Client: The target is non-specific lipid-transfer protein 1 from Nicotiana tabacum: AITCGQVTSNLAPCLAYLRNTGPLGRCCGGVKALVNSARTTEDRQIACTCLKSAAGAISGINLGKAAGLPSTCGVNIPYKISPSTDCSKVQ

The starting antibody Fv is: VH: QVQLVQSGAEVKKPGASVKVSCKASGYTFTHNAIHWVRQAPGQGLEWMGWIEPRDGKTNYAQKVQGRVTMTADTSTSTAYMDLRSLRSDDTAVYYCAREFPFRMLDVWGQGTTVTVSS VL: DIVMTQTPLSLSVTPGQPASISCKSSQSLVDDYGYIWLYWYLQKPGQPPQLLIYELSYRFSGVPDRFSGSGSGTDFTLKISRVEAEDVGIYYCMQADDSLYTFGQGTKVEIK

Structure prediction before any mutation:
């Protein structure tokens, strides 16, 4: 089952990239792992809520890079990674 | 606003058990782990463990392994810490804390004083 | 288990003067991706702990900019550039490099 602890573990490799302090590195591997492990609607809603909370609270996040991360990593997710996303509507 | 409200003070004899509750509000309870941290009088903070409310997974500090059970009731948004075989050195204030993403303990309960005396 | 060692254990400061607290870990807190899972908390008298600094050096929301964190993989420092009366309390470093969390012993900061 997806929890915010697992979301954190998968996406920690992305922080340097999202903060403009380092390269993508292993970021996209983490993104793909998270997408592949999110098998139910509830999994995807929890991941969405966790990412939304983190994007609003973590200092130095480039929100444009965060919103573009699915495209950058070549994954398709049905919502924008942003503080304004309505996670209850994620399928 | 996010709040964690804990149960009231307890006085126990050695060998008894205590169960402290931590009621969460202001967020979706199943999304975040709840940690328990205790503080003996005049001492520092001691991490006891965490529970993931969604699936009931736990992880306990070595010192309390075997004597502690952490549970969560998702229908009431309440976490519980049950400590058994109490000793006088279990006298402490017991805190619950929410784990925000990236392992921050961002919201803490007000603490529950447990006194173990013969 | 990772041991976190704080120095000094007690510190008396004249208001308006700087303060510095050291924390050392028994092993590197740098993960495989270069992140350092090191946190600082303040426990004011009669209150539960509150988060000050996460991920080594980032101030949590609402924390004044007189607080700053720095360090390397095993040696960490919290600095208060100008201590105010409201900064009195016990400061704890915490590691979360694994699913197991560890606090330092605490550093009591008081006004002289």
């Amino acid at each position: 089952a997806i929890t915010c602890g697992q979301v954190t573990s998968n996406l920690a490799p992305c922080l340097a990239y999202l903060r403009n302090t380092g390269p993508l590195g292993r970021c996209c591997g983490g993104v793909k792992a998270l997408v592949n492990s999110a098998r139910t609607t509830e999994d995807r809603q929890i991941a969405c809520t966790c990412l939304k909370s983190a994007a609003g609270a973590i200092s130095g996040i480039n929100l444009g890079k965060a919103a573009g991360l699915p495209s950058t990593c070549g994954v398709n997710i049905p919502y924008k990674i942003s503080p304004s996303t309505d996670c209850s509507k994620v399928q | 606003q996010v709040q964690l409200v804990q149960s009231g003070a307890e006085v126990k004899k050695p060998g008894a058990s205590v169960k402290v509750s931590c009621k969460a509000s202001g967020y979706t309870f199943t999304h975040n782990a709840i940690h328990w941290v205790r503080q003996a009088p005049g001492q520092g903070l001691e991490w006891m463990g965490w529970i993931e409310p969604r699936d009931g997974k736990t992880n306990y500090a070595q010192k309390v392994q075997g004597r502690v059970t952490m549970t969560a009731d998702t229908s009431t948004s309440t976490a519980y810490m049950d400590l058994r075989s109490l000793r006088s050195d279990d006298t402490a204030v017991y805190y619950c804390a929410r784990e925000f993403p990236f392992r921050m303990l961002d919201v803490w309960g007000q603490g529950t004083t447990v006194t173990v005396s013969s | 288990d990772i041991v976190m060692t704080q120095t000094p254990l007690s510190l008396s400061v004249t208001p308006g003067q700087p303060a510095s607290i050291s924390c050392k870990s028994s092993q590197s807190l740098v993960d495989d991706y270069g992140y350092i899972w090191l946190y600082w908390y303040l426990q004011k008298p009669g209150q539960p702990p509150q988060l000050l600094i996460y991920e080594l050096s980032y101030r949590f929301s609402g924390v004044p900019d007189r607080f700053s964190g720095s360090g390397s993989g095993t040696d960490f420092t919290l600095k208060i550039s100008r201590v105010e009366a409201e900064d009195v309390g016990i400061y704890y470093c915490m590691q979360a490099d694994d699913s197991l969390y560890t606090f330092g012993q605490g550093t009591k900061v008081e006004i002289k």

Consultant: All structures and binding outcomes here are computed predictions, and none is measured in an experiment.

Client: Numbering each chain sequentially, with H: for heavy, L: for light and no prefix for the target, what do H:H31→L and L:E55→F do?

Consultant: The design ranks worse than the start. H:L31 trades T49 for C4, while L:F55 reaches A12 and L15 but gives up the salt bridge to R19. The added nonpolar contact may not repay that lost charge pair.

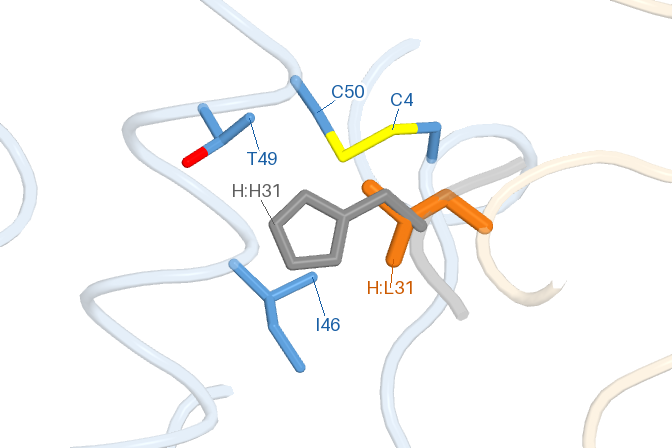
H:H31→L near C4, I46 and T49, with the old side chain gray, the new one orange and the target blue. These views use one predicted model apiece and draw its polar contacts as dashes; a bond that most other predictions lack is treated as absent in the text.

Client: What about H:N32→L with H:F100→L?

Consultant: This is predicted to bind more weakly than the start. H:L32 sits closer against C4, but H:L100 only grazes S53 and A57, where the phenylalanine rests. H:E52 also loses its hydrogen bond to T3. Either mutation could be responsible.

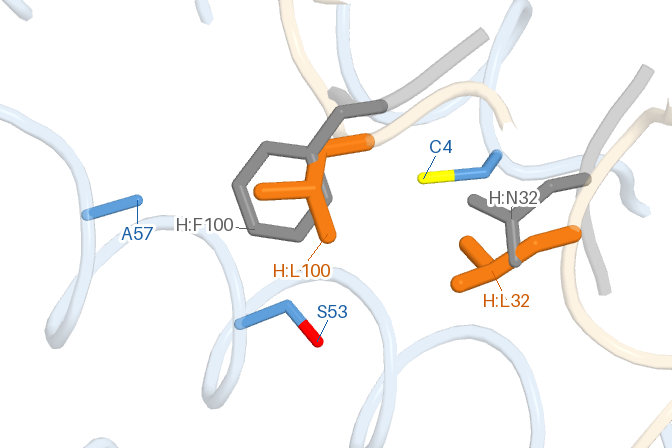
H:N32→L and H:F100→L with C4, S53 and A57.

Client: And H:H31→Y with H:F102→L?

Consultant: It ranks better, and both mutations carry forward. In CDR-H1, H:Y31 keeps I46 and T49 and adds a backbone-to-backbone hydrogen bond with C4. In CDR-H3, the smaller H:L102 lets go of A12 and A54 but retains T8, L15 and I58. Leucine seems sufficient for that largely nonpolar patch, though neither mutation can be credited alone.

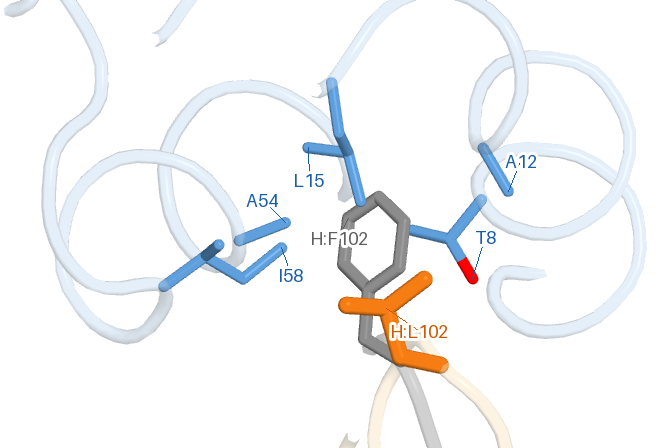
H:F102→L among T8, A12, L15, A54 and I58.

Client: How do H:N32→L and H:E52→Y fare on that background?

Consultant: They rank worse than the best design so far. H:L32 still touches C4, and H:Y52 extends from T3 to A1 and I2, hydrogen bonding to the I2 backbone. However, H:R54 loses its own bond to I2, and H:Y31 its bond to C4, so the bulkier residues may displace their neighbours.

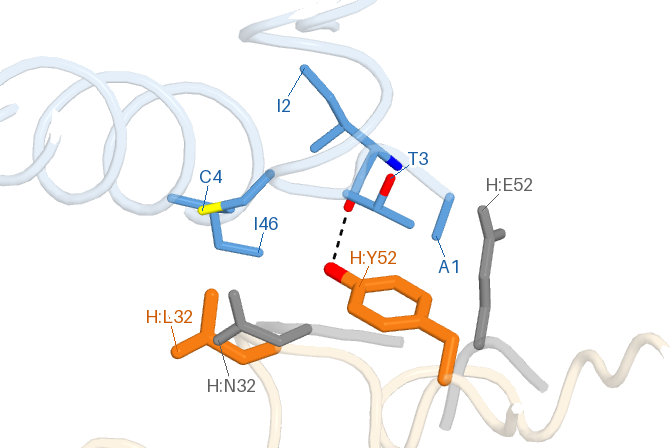
H:N32→L and H:E52→Y beside A1, I2, T3 and C4.

Client: What happens with L:Y33→W and L:Y58→D?

Consultant: Predicted binding is far weaker. Beforehand, L:Y33 touches P13, while L:Y58 lies against R19 and S59 and hydrogen bonds to R19. The mutant has no reliable placement on the target, so contacts cannot explain the drop.

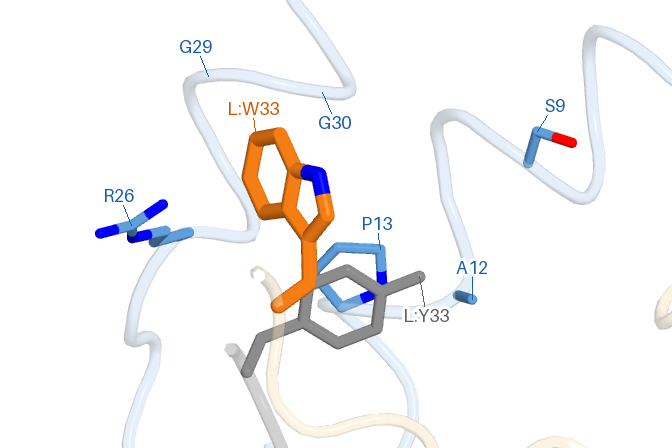
L:Y33→W with A12, P13 and R26.

Client: And H:R54→H alone?

Consultant: That ranks far worse. The CDR-H2 arginine forms salt bridges with E42 and D43 and bonds to the I2 backbone. The mutant's binding geometry is uncertain, but histidine, shorter and mostly neutral, probably cannot serve this acidic patch.

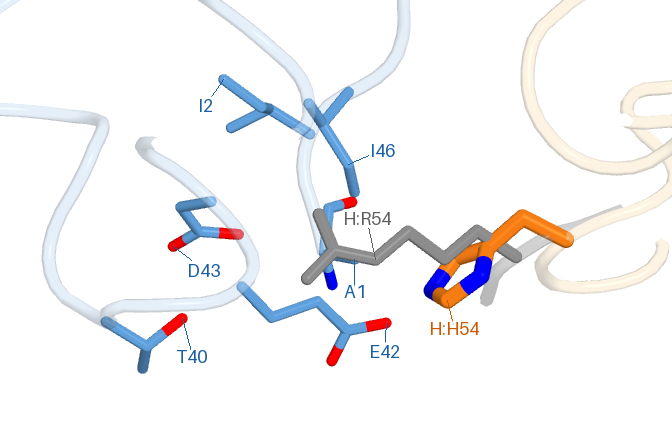
H:R54→H with I2, E42, D43 and I46.

Client: What does L:Y33→D do?

Consultant: It is predicted to bind more tightly and becomes the best design so far. This CDR-L1 position keeps its contact with P13 and gains a salt bridge to R26, a plausible source of the improvement.

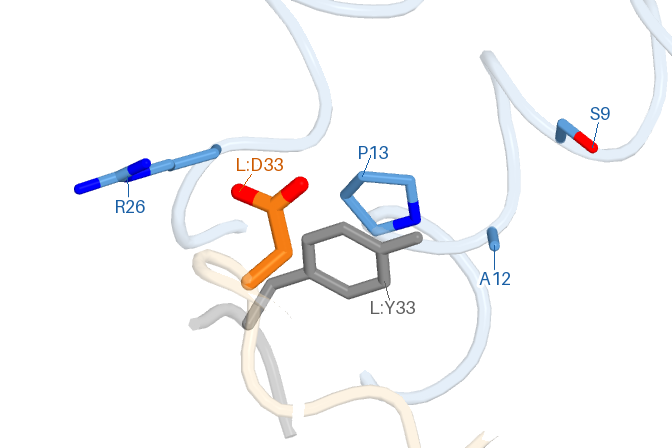
L:Y33→D beside P13 and R26.

Client: How about L:R59→N?

Consultant: The design ranks worse. Both side chains merely brush the target's S59. Elsewhere, L:Y58 loses its hydrogen bond to R19 and H:R54 its packing against E42, so the effect may be indirect.

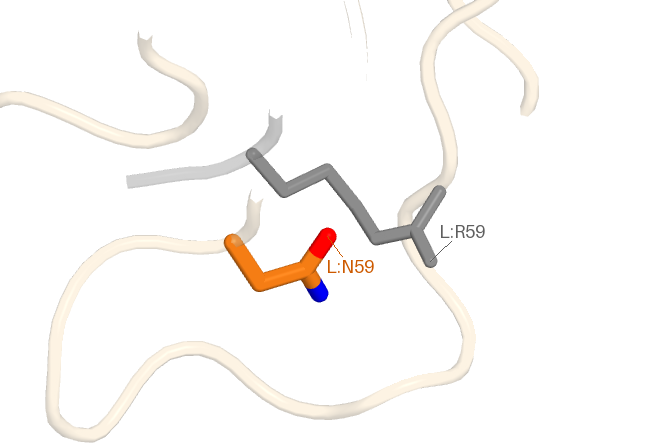
L:R59→N, with no target residue near enough to draw.

Client: And L:W37→I with L:E55→Y?

Consultant: The pair is predicted to bind more weakly. L:I37 loses the tryptophan's contact with A12, and L:Y55 exchanges the R19 salt bridge for contact with L15. Both designs with an aromatic at L:55 fall behind, suggesting that R19 needs its acidic partner, although each carries a second mutation.

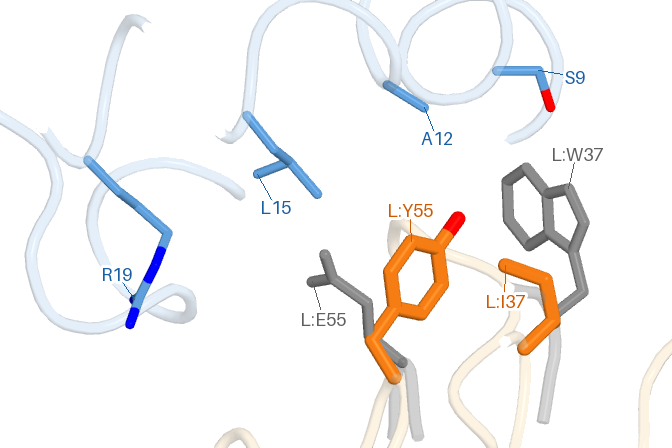
L:W37→I and L:E55→Y with A12, L15 and R19.

Client: What about the framework mutation L:Y54→I?

Consultant: It ranks far worse. Tyrosine hydrogen bonds to both the backbone and side chain of S59. Isoleucine rests against I58 but has no hydroxyl to replace those bonds, which may explain the cost. H:R54 also loses packing against E42 and I46.

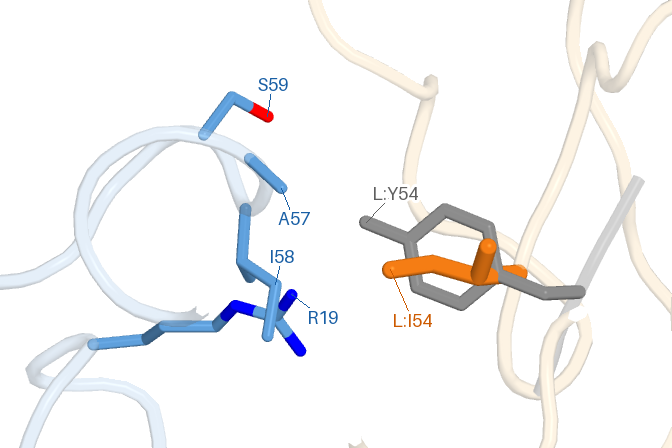
L:Y54→I near I58 and S59.

Client: Suppose H:F100→G comes with the reversal L:D33→Y?

Consultant: That ranks better, and both mutations are kept. H:G100 gives up S53 and only skims G5, while L:Y33 lies against P13 and R26 without the salt bridge. H:E52 gains hydrogen bonds to Q6 and the A1 backbone, and H:D55 also bonds to that backbone. Removing the phenyl ring may let the heavy chain settle differently, but no design isolates the glycine.

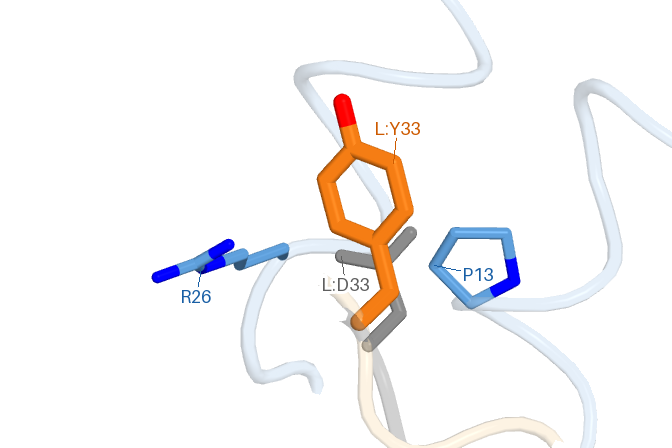
L:D33→Y beside P13 and R26.

Client: What do H:N32→G and H:E52→Y give?

Consultant: Far weaker predicted binding than the best design so far. H:G32 loses C4, and H:Y52 keeps T3 but lacks the glutamate's bonds to A1 and Q6. Both designs containing H:Y52 rank worse, so a ring may fit poorly by the target's N-terminus, though H:N32 changes in both too.

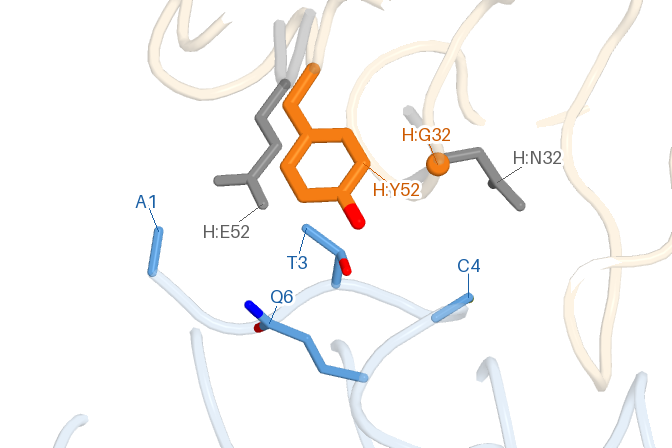
H:N32→G and H:E52→Y with A1, T3, C4 and Q6.

Client: And H:Y31→N with H:L102→Y?

Consultant: This ranks far worse. The complex is too uncertain to assign new contacts. Asparagine offers less surface for I46 and T49, and tyrosine brings bulk and a hydroxyl where leucine meets L15 and I58, but both explanations are conjecture.

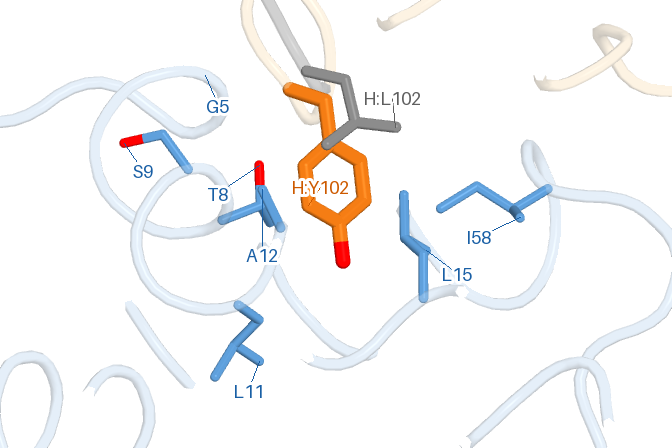
H:L102→Y with T8, A12, L15 and I58.

Client: How does L:Y54→L compare?

Consultant: It is predicted to bind more weakly than the best design so far. Tyrosine touches I58 and bonds to the S59 backbone, whereas leucine makes no lasting contact. As with isoleucine, a purely aliphatic side chain seems insufficient here.

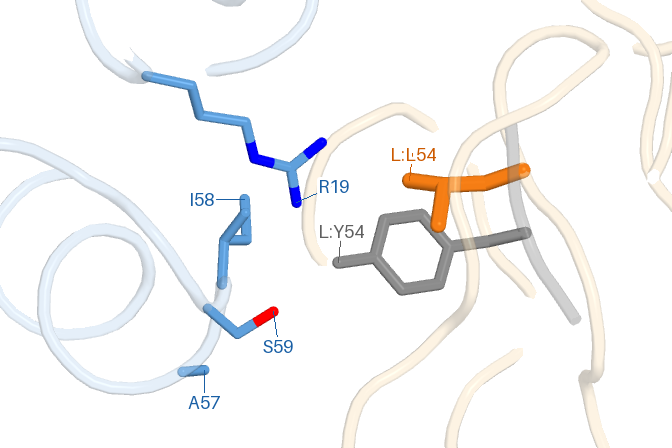
L:Y54→L with I58 and S59.

Client: And L:D98→G?

Consultant: It ranks about the same and is not carried forward. Neither residue at this CDR-L3 position consistently reaches the target, which fits the lack of effect.

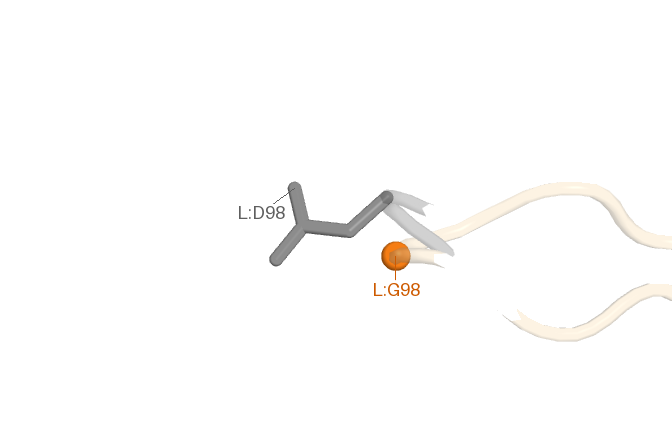
L:D98→G, with no target residue close enough to show.

Client: Which design is best overall?

Consultant: The one carrying H:H31→Y, H:F100→G and H:F102→L. It ranks far better than the start, and its interface is confidently predicted: VH: QVQLVQSGAEVKKPGASVKVSCKASGYTFTYNAIHWVRQAPGQGLEWMGWIEPRDGKTNYAQKVQGRVTMTADTSTSTAYMDLRSLRSDDTAVYYCAREGPLRMLDVWGQGTTVTVSS VL: DIVMTQTPLSLSVTPGQPASISCKSSQSLVDDYGYIWLYWYLQKPGQPPQLLIYELSYRFSGVPDRFSGSGSGTDFTLKISRVEAEDVGIYYCMQADDSLYTFGQGTKVEIK

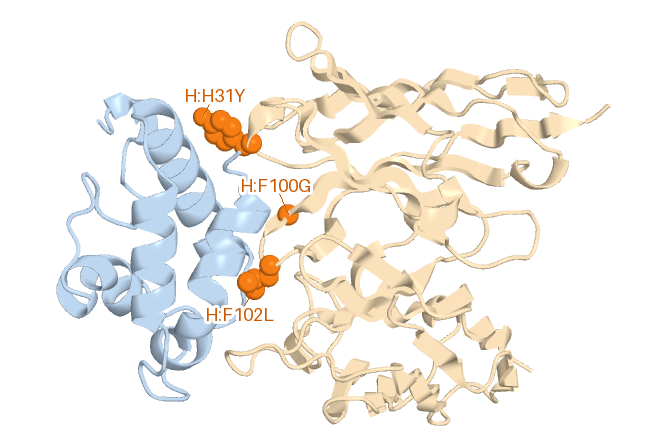
The whole complex, with the target pale blue, the binder pale orange and side chains that differ from the start as orange spheres.

Client: What does this target want from a binder?

Consultant: The predictions favor nonpolar contact with A12, L15 and I58, shared among H:P101, H:L102, L:Y35 and L:W37. They also favor complementary charges: arginine at H:54 for E42 and D43, and probably glutamate at L:55 for R19. Facing R26, aspartate at L:33 beats tyrosine in the only direct comparison, although the best design has tyrosine.

Tyrosine is preferred at L:54, where it hydrogen bonds to S59. Tyrosine at H:31, glutamate at H:52, glycine at H:100 and leucine at H:102 also look favorable, though only from paired mutations. The predictions argue against histidine at H:54, aliphatic residues at L:54 and, less certainly, aromatic rings in place of the glutamates at H:52 and L:55.